Trp50 is the residue to notice first on this target, an E3 ubiquitin-protein ligase from Teleostei, or perhaps one domain of it. It sits mid-strand, in the run from Gln47 to Leu53, and offers a broad aromatic face. The strand continues into a loop with His54 and Arg55. Nearby lie a helix carrying Glu31 and Lys35 and a second strand running from Arg92 to Tyr96.

Target sequence: MGASHSSEKLHCNRYLNGQGPPSPVQQANDEVNGKFKTMNGSQPDGQMTWVILHRDLPGFPEDNTLQINFIFPEGTQTDKHPHPEQPFAGLRLLAYLPDNREGRRVLKLLEKAFYQRLLFTVKTNKDGEDTITTDSIPLKTQPDGGSRADGYPDSDYLKNVKKELKEKGIE

The starting binder is a 79-residue minibinder. Its first strand, Asn39 to Pro44, lies along the target's Trp50 strand, with backbone hydrogen bonds to Trp50 and Ile52. Its first helix, the loop after it and its second helix cover Val51, Leu53, Thr49 and Leu94, while binder Arg58 forms a salt bridge with target Glu111.

Starting binder: MAREYLDFIVNDPDKVNEGFEWLKEKLKEKGVPLDSLINSVELPEISDDLWSVKITTRDGRRVELEIDADGEVRILKVE

The two are predicted to dock like this:
Amino acid sequence: MGASHSSEKLHCNRYLNGQGPPSPVQQANDEVNGKFKTMNGSQPDGQMTWVILHRDLPGFPEDNTLQINFIFPEGTQTDKHPHPEQPFAGLRLLAYLPDNREGRRVLKLLEKAFYQRLLFTVKTNKDGEDTITTDSIPLKTQPDGGSRADGYPDSDYLKNVKKELKEKGIE
Amino acid sequence: MAREYLDFIVNDPDKVNEGFEWLKEKLKEKGVPLDSLINSVELPEISDDLWSVKITTRDGRRVELEIDADGEVRILKVE
Repeated sequence: MGASHSSEKLHCNRYLNGQGPPSPVQQANDEVNGKFKTMNGSQPDGQMTWVILHRDLPGFPEDNTLQINFIFPEGTQTDKHPHPEQPFAGLRLLAYLPDNREGRRVLKLLEKAFYQRLLFTVKTNKDGEDTITTDSIPLKTQPDGGSRADGYPDSDYLKNVKKELKEKGIE
Repeated sequence: MAREYLDFIVNDPDKVNEGFEWLKEKLKEKGVPLDSLINSVELPEISDDLWSVKITTRDGRRVELEIDADGEVRILKVE
């Protein structure tokens, strides 16, 4: 059921001398692909939701926790991925933020990045497998264990993730 | 019964959507159908087997309700 993430097709002012406009079939295919996706990045189709947990994170005592659930069904790679037309496995991933003013700010930025297709991509890992992975935006996928475990405490994380999101144009 | 589906939402990331669909069905039964995906849920247990539930959706709706152990829903607020 995967949709292709192809580029929008060229307009007629991009035609070279002797080249006509794209065929009706080509135009129809490009329009269908465009209708199913807004294409700022290479993230596959997925869902982002969150639940408010009534427990804290290390470093944020007495704040509730935003547990974000990223859900990606399996699908087929596009021309923006390493091996177009090859499959990728689905992924379910949790991420954690403190439910306070700064955590809610980061949540809104992550939501923007997610729907702009900028948070995840498909890459080939060192075992040769094509997997969904984060692109450049760091996520806390563990509630504890410290920064080396992608968890809390990590006093610089909220500042750092906002900086990374801003560098991708998310503010 | 209700606890199982609410536990899916809080404790089982593989079954979050199953829990969300259960909530949508309960709201539909009470005349509050949601046309958009559930975006977030908060569902503290406010007394034994009674939950206060706040739902938001992708299209911006907010619903507040109470659910008891038997899965009976009382709608408190719809925005």

The structures and outcomes below are all model predictions; no experiment has tested any of them. Each mutant is compared with the parent sequence, meaning the best design so far.

## Mutant 1: positions 10, 13, 26 and 29

The swaps are valine 10 to serine, proline 13 to threonine, lysine 26 to aspartate and glutamate 29 to aspartate. In the parent sequence, Val10 packs against target Leu53 and its backbone hydrogen-bonds to Gln67; Pro13 rests on Leu94. Lys26 and Glu29, on the second helix, have no steady target contact.

The mutant is far inferior by the score, and the parent sequence stays. The model finds no placement it trusts, so there are no new contacts to read. Serine's smaller, polar side chain probably suits greasy Leu53 less well, but four swaps came together and none can be singled out.

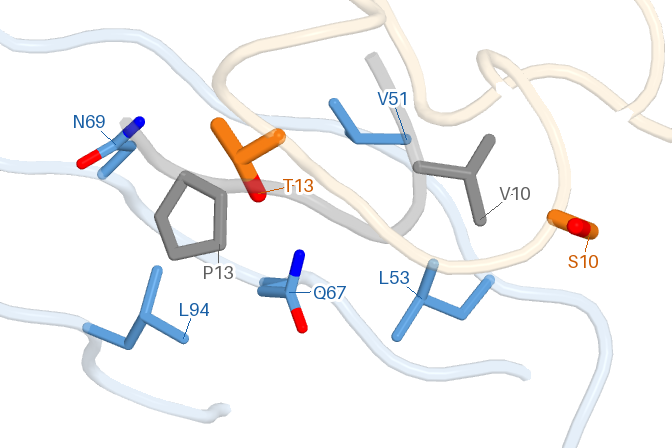
Valine 10 to serine and proline 13 to threonine, old side chains gray and new ones orange, laid onto the earlier pose beside target Val51, Leu53, Gln67, Asn69 and Leu94 in blue. Throughout, dashed lines are the polar contacts of just the one model drawn; the text counts only contacts that most of the models share.

## Mutant 2: positions 9, 42 and 44

Isoleucine 9 to valine is joined by two swaps on the binder's first strand, glutamate 42 to aspartate and proline 44 to phenylalanine. Ile9 packs on target Val51, Glu42 packs on Ile52 and hydrogen-bonds to His54, and Pro44 also leans on His54.

This trio is predicted to improve binding by a large margin, and all three swaps carry forward. Asp42 keeps both of Glu42's contacts, Phe44 stays on His54, and Val9 now meets Arg55. The pose shifts, bringing binder Phe8 onto Val51 and binder Asn11 within hydrogen-bonding reach of Tyr96. An aromatic ring against His54 is a plausible help, though the swaps are not separated.

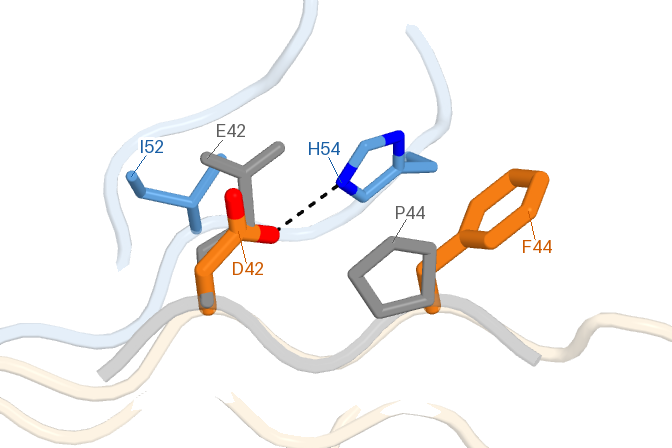
Glutamate 42 to aspartate and proline 44 to phenylalanine beside target Ile52 and His54.

## Mutant 3: positions 12, 13, 42 and 43

Here the swaps are aspartate 12 to glutamine, proline 13 to lysine, aspartate 42 to serine and leucine 43 to phenylalanine. Asp12 only grazes target Leu94, whereas Pro13 packs across Arg92, Leu93 and Leu94. Asp42 holds Ile52 and His54, and Leu43 pairs backbone to backbone with Ile52.

Binding is predicted to be much impaired, so the parent sequence is unchanged. No trustworthy pose emerges. Lysine 13 would bring positive charge towards Arg92, a likely but unproven contributor among four swaps.

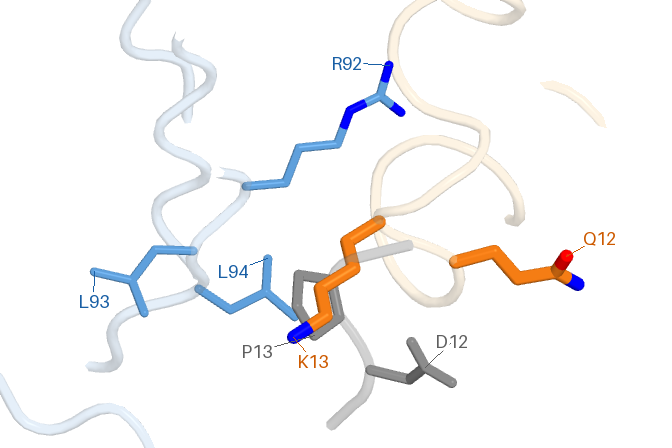
Aspartate 12 to glutamine and proline 13 to lysine beside target Arg92, Leu93 and Leu94.

## Mutant 4: positions 14, 20, 42 and 44

This mutant combines aspartate 14 to glutamate, phenylalanine 20 to methionine, aspartate 42 to glutamate and phenylalanine 44 to lysine. Asp14 forms a salt bridge with target Arg92; Phe20, on the second helix, packs on Thr49 and Val51. Asp42 and Phe44 keep their places at Ile52 and His54.

By the score it is far inferior, and nothing carries over. The binder adopts a different pose: Glu14 has no steady contact, Met20 just brushes Gln47 and Thr49, and Glu42 moves to Trp50 and Arg104. Lys44 still packs on His54. Losing the aromatic ring of Phe20 may weaken the grip on Thr49 and Val51, but the changed pose blurs any single cause.

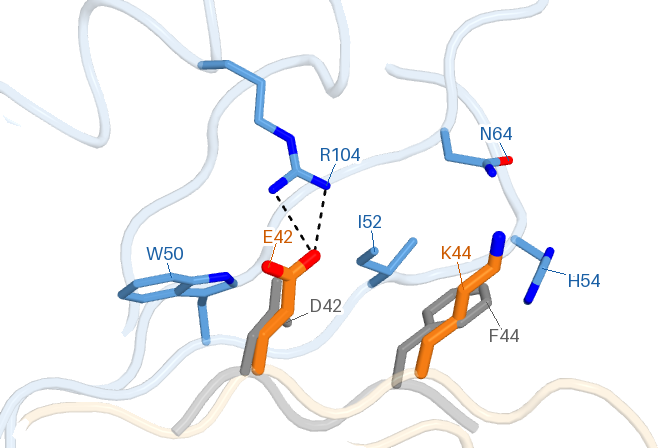
Aspartate 42 to glutamate and phenylalanine 44 to lysine, with the old binder laid onto the new pose, beside target Trp50, Ile52, His54, Asn64 and Arg104.

## Mutant 5: position 38

A single swap, isoleucine 38 to glutamine, falls in the loop just before the binder's first strand. Ile38 meets the target through its backbone, which hydrogen-bonds to Thr49.

The mutant is predicted to impair binding severely, and the parent sequence remains. Gln38 scarcely touches Met48 and Thr49. Binder Asn11 also loses a hydrogen bond to the backbone of Thr141, while Val10 gains a backbone one to Gln67. The lost backbone bond at Thr49 fits the result, but the contacts do not show why this side chain should cost so much.

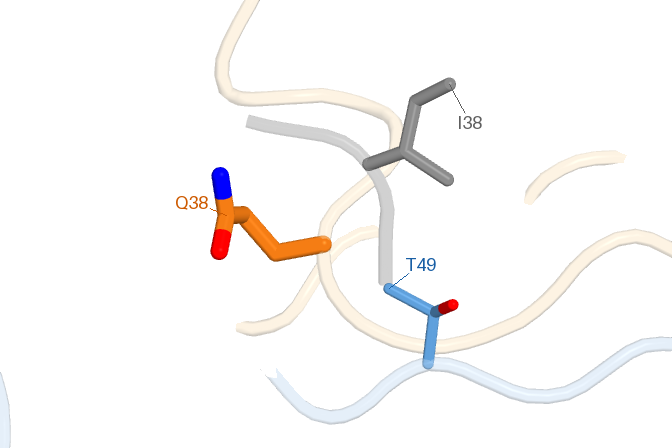
Isoleucine 38 to glutamine beside target Thr49.

## Mutant 6: positions 12, 17 and 42

Three swaps are made: aspartate 12 to isoleucine, asparagine 17 to lysine and aspartate 42 to valine. Asp12 makes slight contact with target Leu94, Asn17 packs on Arg92, and Asp42 has its packing on Ile52 and hydrogen bond to His54.

The result is far inferior by the score, leaving the parent sequence in place. The pose is too uncertain to interpret. Valine cannot replace the side-chain hydrogen bond to His54, a reasonable partial explanation, though lysine 17 near Arg92 may matter too.

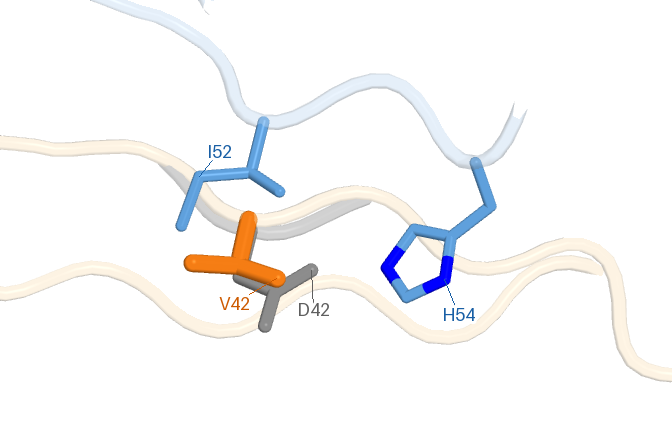
Aspartate 42 to valine, laid onto the earlier design's pose, beside target Ile52 and His54.

## Mutant 7: positions 9, 13 and 16

Valine 9 returns to isoleucine, alongside proline 13 to glutamine and valine 16 to alanine. Val9 packs on target Arg55, Pro13 on Arg92, Leu93 and Leu94, and Val16, on the second helix, on Leu94.

Predicted binding is greatly impaired, and the parent sequence holds. Again the model cannot place the binder reliably. Alanine's smaller side chain offers less hydrophobic surface to Leu94, which may contribute; the swaps' separate effects are unknown.

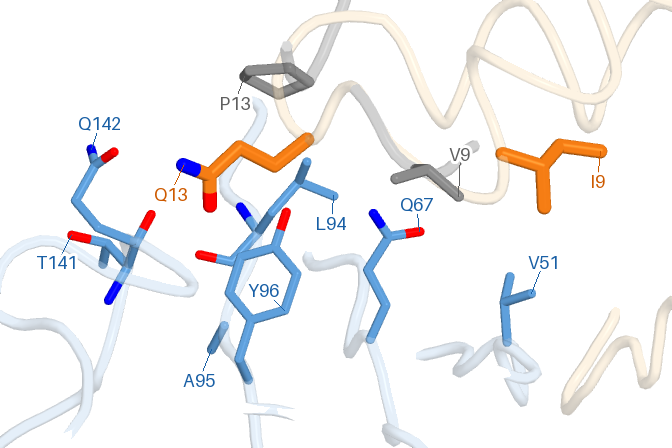
Proline 13 to glutamine and valine 9 to isoleucine, laid onto the earlier pose, beside target Val51, Gln67, Leu94, Ala95, Tyr96, Thr141 and Gln142.

## Mutant 8: position 14

The only swap is aspartate 14 to leucine, in the loop leading to the second helix. Asp14 forms a salt bridge with target Arg92, so the swap exchanges a charge for a hydrophobic side chain.

The mutant is superior by the score, a plain gain, and Leu14 joins the parent sequence. Yet Leu14 makes only light contact with Arg92. As the pose shifts, binder Asn17 gains a hydrogen bond to Gln47, while Phe8 and Val9 give up their earlier contacts with Val51, Gln67 and Arg55. These contacts do not explain the improvement.

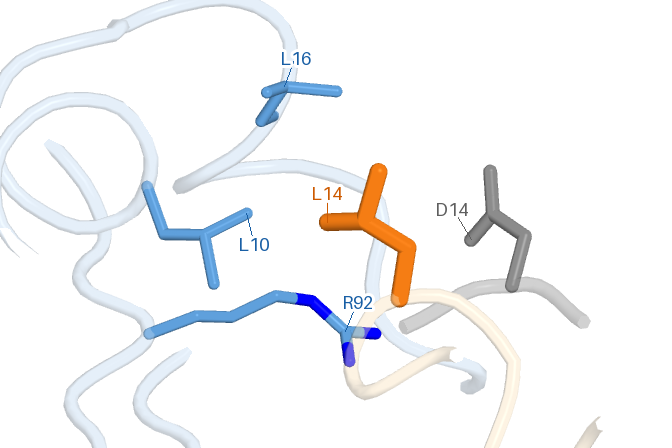
Aspartate 14 to leucine, with the old binder laid onto the new pose, beside target Leu10, Leu16 and Arg92.

## Mutant 9: positions 16, 20, 37 and 44

Valine 16 to proline and phenylalanine 20 to tryptophan alter the second helix; leucine 37 to tyrosine and phenylalanine 44 to tyrosine alter the strand and the loop before it. Val16 lightly meets target Asn69 and Ile71, Phe20 packs on Thr49 and Val51, Leu37 on Pro24, Gln27 and Ala28, and Phe44 on His54.

Binding is predicted to suffer badly, so the parent sequence stays. No dependable pose is available. Proline is a poor fit within most helices and is a likely suspect, but three other swaps accompany it.

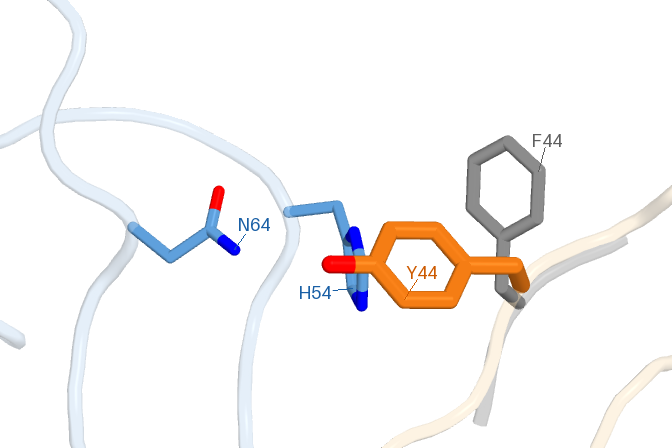
Phenylalanine 44 to tyrosine, laid onto the earlier design's pose, beside target His54 and Asn64.

## Mutant 10: position 9

Valine 9 to leucine is tried alone, at the end of the first helix. Val9 has only a slight contact with target Val51.

The mutant is far inferior by the score and is not kept. Leu9 gains a backbone hydrogen bond to Gln67, Val10 gains one to Arg55, and binder Leu37 packs on Gln47. Against that, Asn17 loses its hydrogen bond to Gln47. Leucine's larger side chain may force the shift in pose, but the contacts alone do not account for so large a loss.

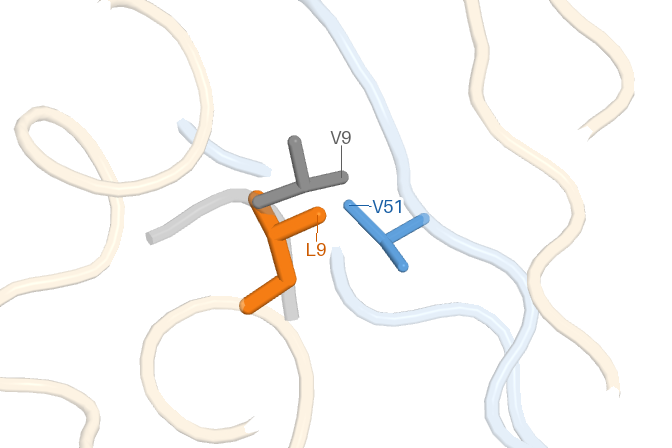
Valine 9 to leucine beside target Val51.

## Mutant 11: positions 9, 14 and 58

Valine 9 to leucine appears again, with leucine 14 back to aspartate and arginine 58 to asparagine. Val9 and Leu14 touch target Val51 and Arg92 only lightly. Arg58 is busier: it forms salt bridges with Glu31 and Glu111, and both packs on and hydrogen-bonds to Tyr115.

This combination is predicted to impair binding strongly, and the parent sequence persists. Asn58 keeps only the hydrogen bond to Tyr115, and Asp14 meets Arg92 through its backbone. Neutral asparagine cannot form Arg58's salt bridges, a sensible partial reason, although the other two swaps are also in play.

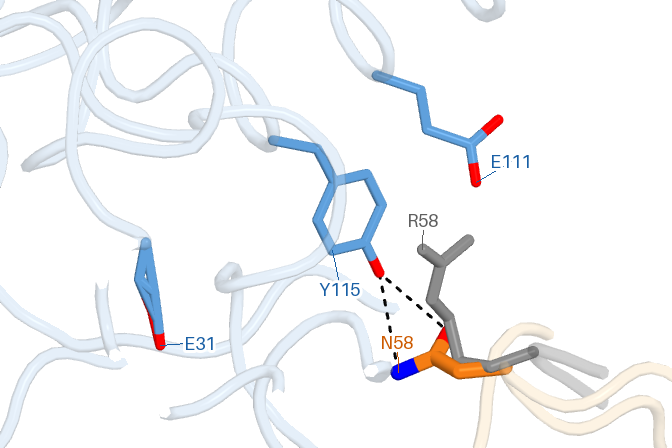
Arginine 58 to asparagine beside target Glu31, Glu111 and Tyr115.

## Mutant 12: positions 13, 21, 39 and 42

The swaps are proline 13 to isoleucine, glutamate 21 to valine, asparagine 39 to valine and aspartate 42 to threonine. Pro13 packs on target Leu94 and its backbone hydrogen-bonds to Asn69; Glu21 skims Pro24. Asn39 packs on Trp50 and pairs with its backbone, and Asp42 serves Ile52 and His54.

The mutant is far inferior by the score, with no change to the parent sequence. Its pose is not reliable. Losing aspartate's negative charge near His54 may hurt, but the four swaps cannot be told apart.

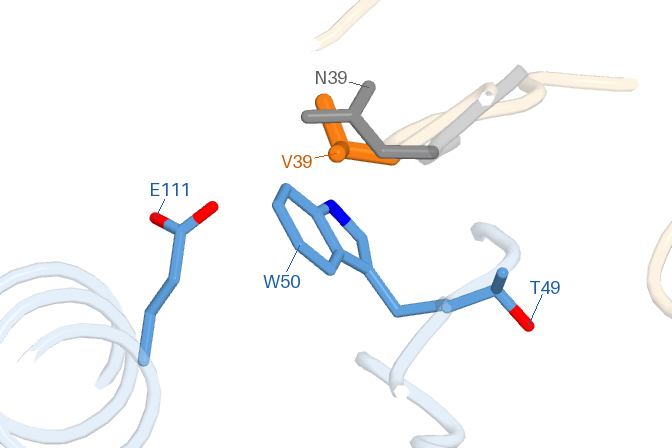
Asparagine 39 to valine, laid onto the earlier design's pose, beside target Thr49, Trp50 and Glu111.

## Mutant 13: positions 37, 40, 42 and 43

Leucine 37 to lysine, serine 40 to alanine, aspartate 42 to glutamate and leucine 43 to isoleucine are combined. Leu37 packs on target Pro24, Gln27 and Ala28, Ser40 on Trp50, and Asp42 on Ile52 with its hydrogen bond to His54. Leu43 lies lightly against Ile52 and His54.

Predicted binding is heavily impaired, and the parent sequence is retained. Lys37 loses steady contact, Glu42 keeps Ile52 but not the His54 hydrogen bond, and Ile43 just reaches Ile52. Ala40 still packs on Trp50. The longer glutamate may suit His54 less well in this pose, though the blame is shared.

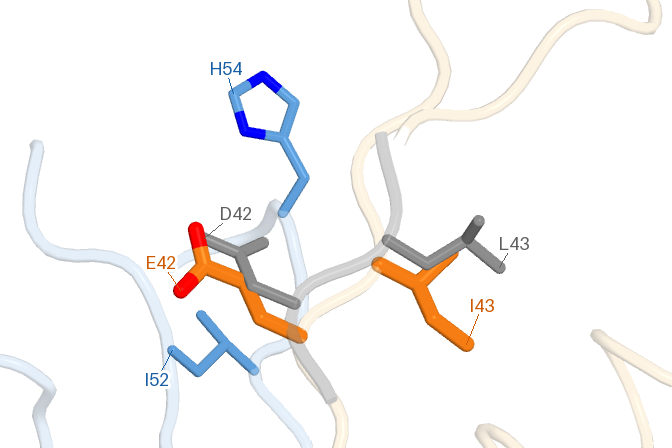
Aspartate 42 to glutamate and leucine 43 to isoleucine beside target Ile52 and His54.

## Mutant 14: positions 9, 17, 37 and 58

Valine 9 to leucine and arginine 58 to asparagine return, now with asparagine 17 to glutamine and leucine 37 to serine. Val9 grazes target Val51; Asn17 packs on Pro24 and hydrogen-bonds to Gln47; Leu37 covers Pro24, Gln27 and Ala28; Arg58 engages Glu31, Glu111 and Tyr115.

The quartet is superior by the score, a plain improvement, and all four swaps enter the parent sequence. Ser37 hydrogen-bonds to Glu31 through side chain and backbone. Asn58 also hydrogen-bonds to Glu31, packs on Val32 and reaches Lys35 through its backbone. Small polar groups plausibly suit Glu31, but credit belongs to the set.

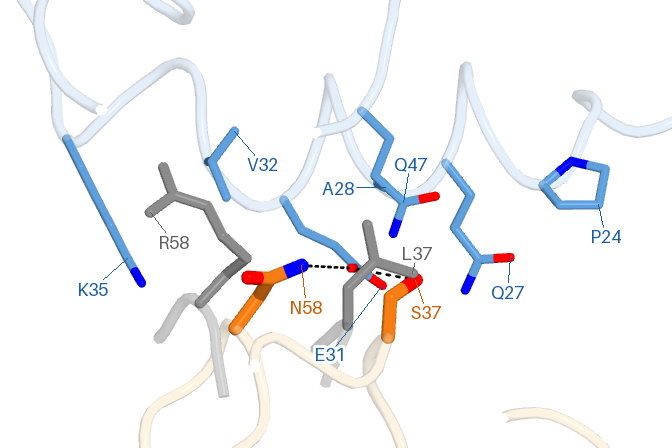
Arginine 58 to asparagine and leucine 37 to serine beside target Pro24, Gln27, Ala28, Glu31, Val32, Lys35 and Gln47.

## Mutant 15: position 43

Leucine 43 to methionine is a lone swap on the binder's first strand, where Leu43 pairs backbone to backbone with target Ile52.

The mutant is predicted to impair binding greatly, and Leu43 stays. Met43 makes only faint contact with Ile52 and His54, and the pairing is gone. Leu9 and Asn11 also lose backbone hydrogen bonds to Gln67, and Val16 leaves Asn69. Both side chains are hydrophobic, so polarity is an unlikely cause; the lost pairing fits the outcome better.

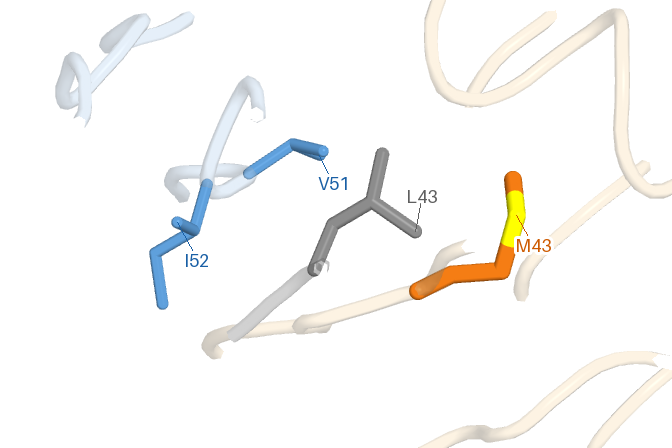
Leucine 43 to methionine beside target Val51 and Ile52.

## Mutant 16: positions 11, 17 and 58

Asparagine 11 to valine, glutamine 17 to tyrosine and asparagine 58 to lysine make up this mutant. Asn11 hydrogen-bonds to target Arg55 and, through its backbone, to Gln67. Gln17 has slight contact with Gln47 and Ile71, and Asn58 holds Glu31, Val32 and Lys35.

It is far inferior by the score, and the parent sequence is kept. Val11 only brushes Leu94 and Tyr96, Tyr17 touches Asn69 and Ile71 lightly, and Lys58 turns to the backbone of Met48. Valine's side chain cannot hydrogen-bond to Arg55, one probable cost among several.

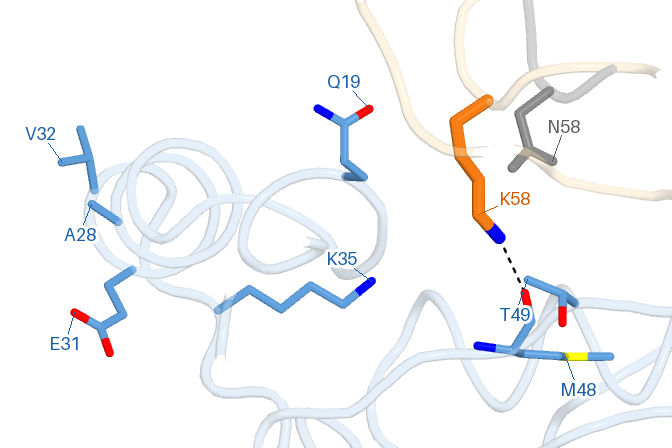
Asparagine 58 to lysine beside target Gln19, Ala28, Glu31, Val32, Lys35, Met48 and Thr49.

## Mutant 17: position 44

Phenylalanine 44 to leucine is made alone at the end of the strand contact, where Phe44 packs on target His54.

The score is essentially level, so the parent sequence keeps Phe44. Leu44 also packs on His54, and neighbouring Asp42 now packs there too. Both side chains are bulky and hydrophobic, which probably explains why the exchange is tolerated.

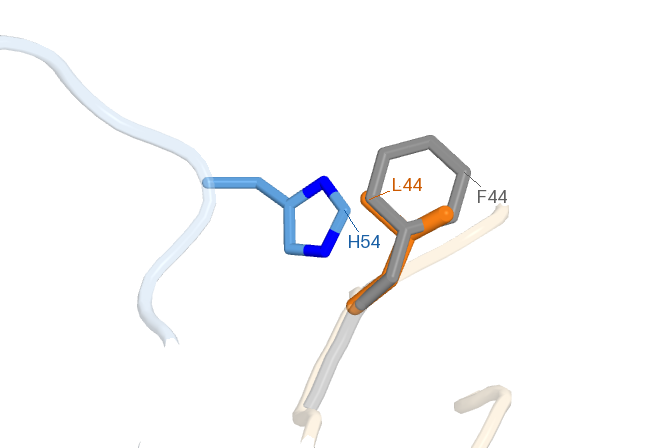
Phenylalanine 44 to leucine beside target His54.

## Mutant 18: position 13

Proline 13 to serine is the sole swap, in the loop before the second helix. Pro13 packs on target Arg92 and Leu94.

Predicted binding is practically unchanged, and Pro13 remains. Ser13 packs on Arg92, Leu93 and Leu94 and adds a side-chain hydrogen bond to the backbone of Arg92. Its small polar side chain may offset the lost hydrophobic surface in this way.

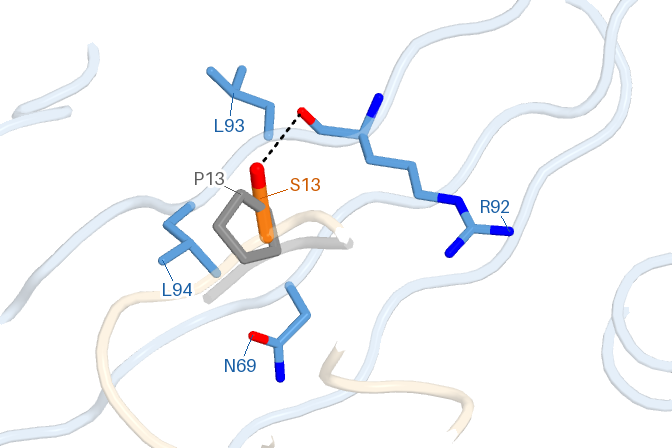
Proline 13 to serine beside target Asn69, Arg92, Leu93 and Leu94.

## The best design

The best design is the parent sequence set by mutant 14, far superior to the starting binder by the score. It differs at seven positions: Leu9, Leu14, Gln17, Ser37, Asp42, Phe44 and Asn58.

Final binder: MAREYLDFLVNDPLKVQEGFEWLKEKLKEKGVPLDSSINSVDLFEISDDLWSVKITTNDGRRVELEIDADGEVRILKVE

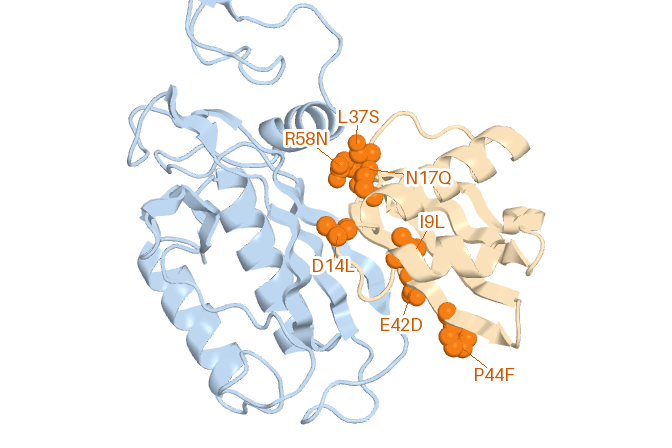
The whole final complex, target pale blue and binder pale orange, with the side chains that differ from the start as orange spheres.

## What this target wants from a binder

The predictions favor a strand laid along the target's Trp50 strand. Binder Asn39, Val41 and Leu43 carry the backbone pairing with Trp50 and Ile52. Leu43 has the clearest support, since methionine alone is predicted to be costly. Ile38, just before the strand, also looks worth keeping, because glutamine alone fares badly.

At position 42, aspartate joins Ile52 to His54. Every departure from it after mutant 2 scores far worse, though always with other swaps. Position 44 wants a bulky hydrophobic side chain against His54: phenylalanine and leucine score alike, while lysine and tyrosine appear only in losing combinations.

In the loop before the second helix, leucine 14 is favored over aspartate despite the lost salt bridge with Arg92. Position 13 accepts proline or serine; the losses with threonine, lysine, glutamine and isoleucine are all confounded. On the second helix, Phe20 covers Thr49 and Val51 and Val16 meets Asn69. Keeping both is prudent, though no swap there was tested alone.

Near Glu31, serine 37 and asparagine 58 work as part of the winning quartet. Asparagine 58 also appears in a losing trio, so neither is proven alone. Leucine 9 is just as dependent on context: harmful by itself, yet part of the best design. It is best carried with its partners, not transplanted singly.

The main things to avoid are disturbing the strand pairing, giving up aspartate 42 without a test of its own, and assuming that a salt bridge or an extra hydrogen bond must raise the predicted affinity.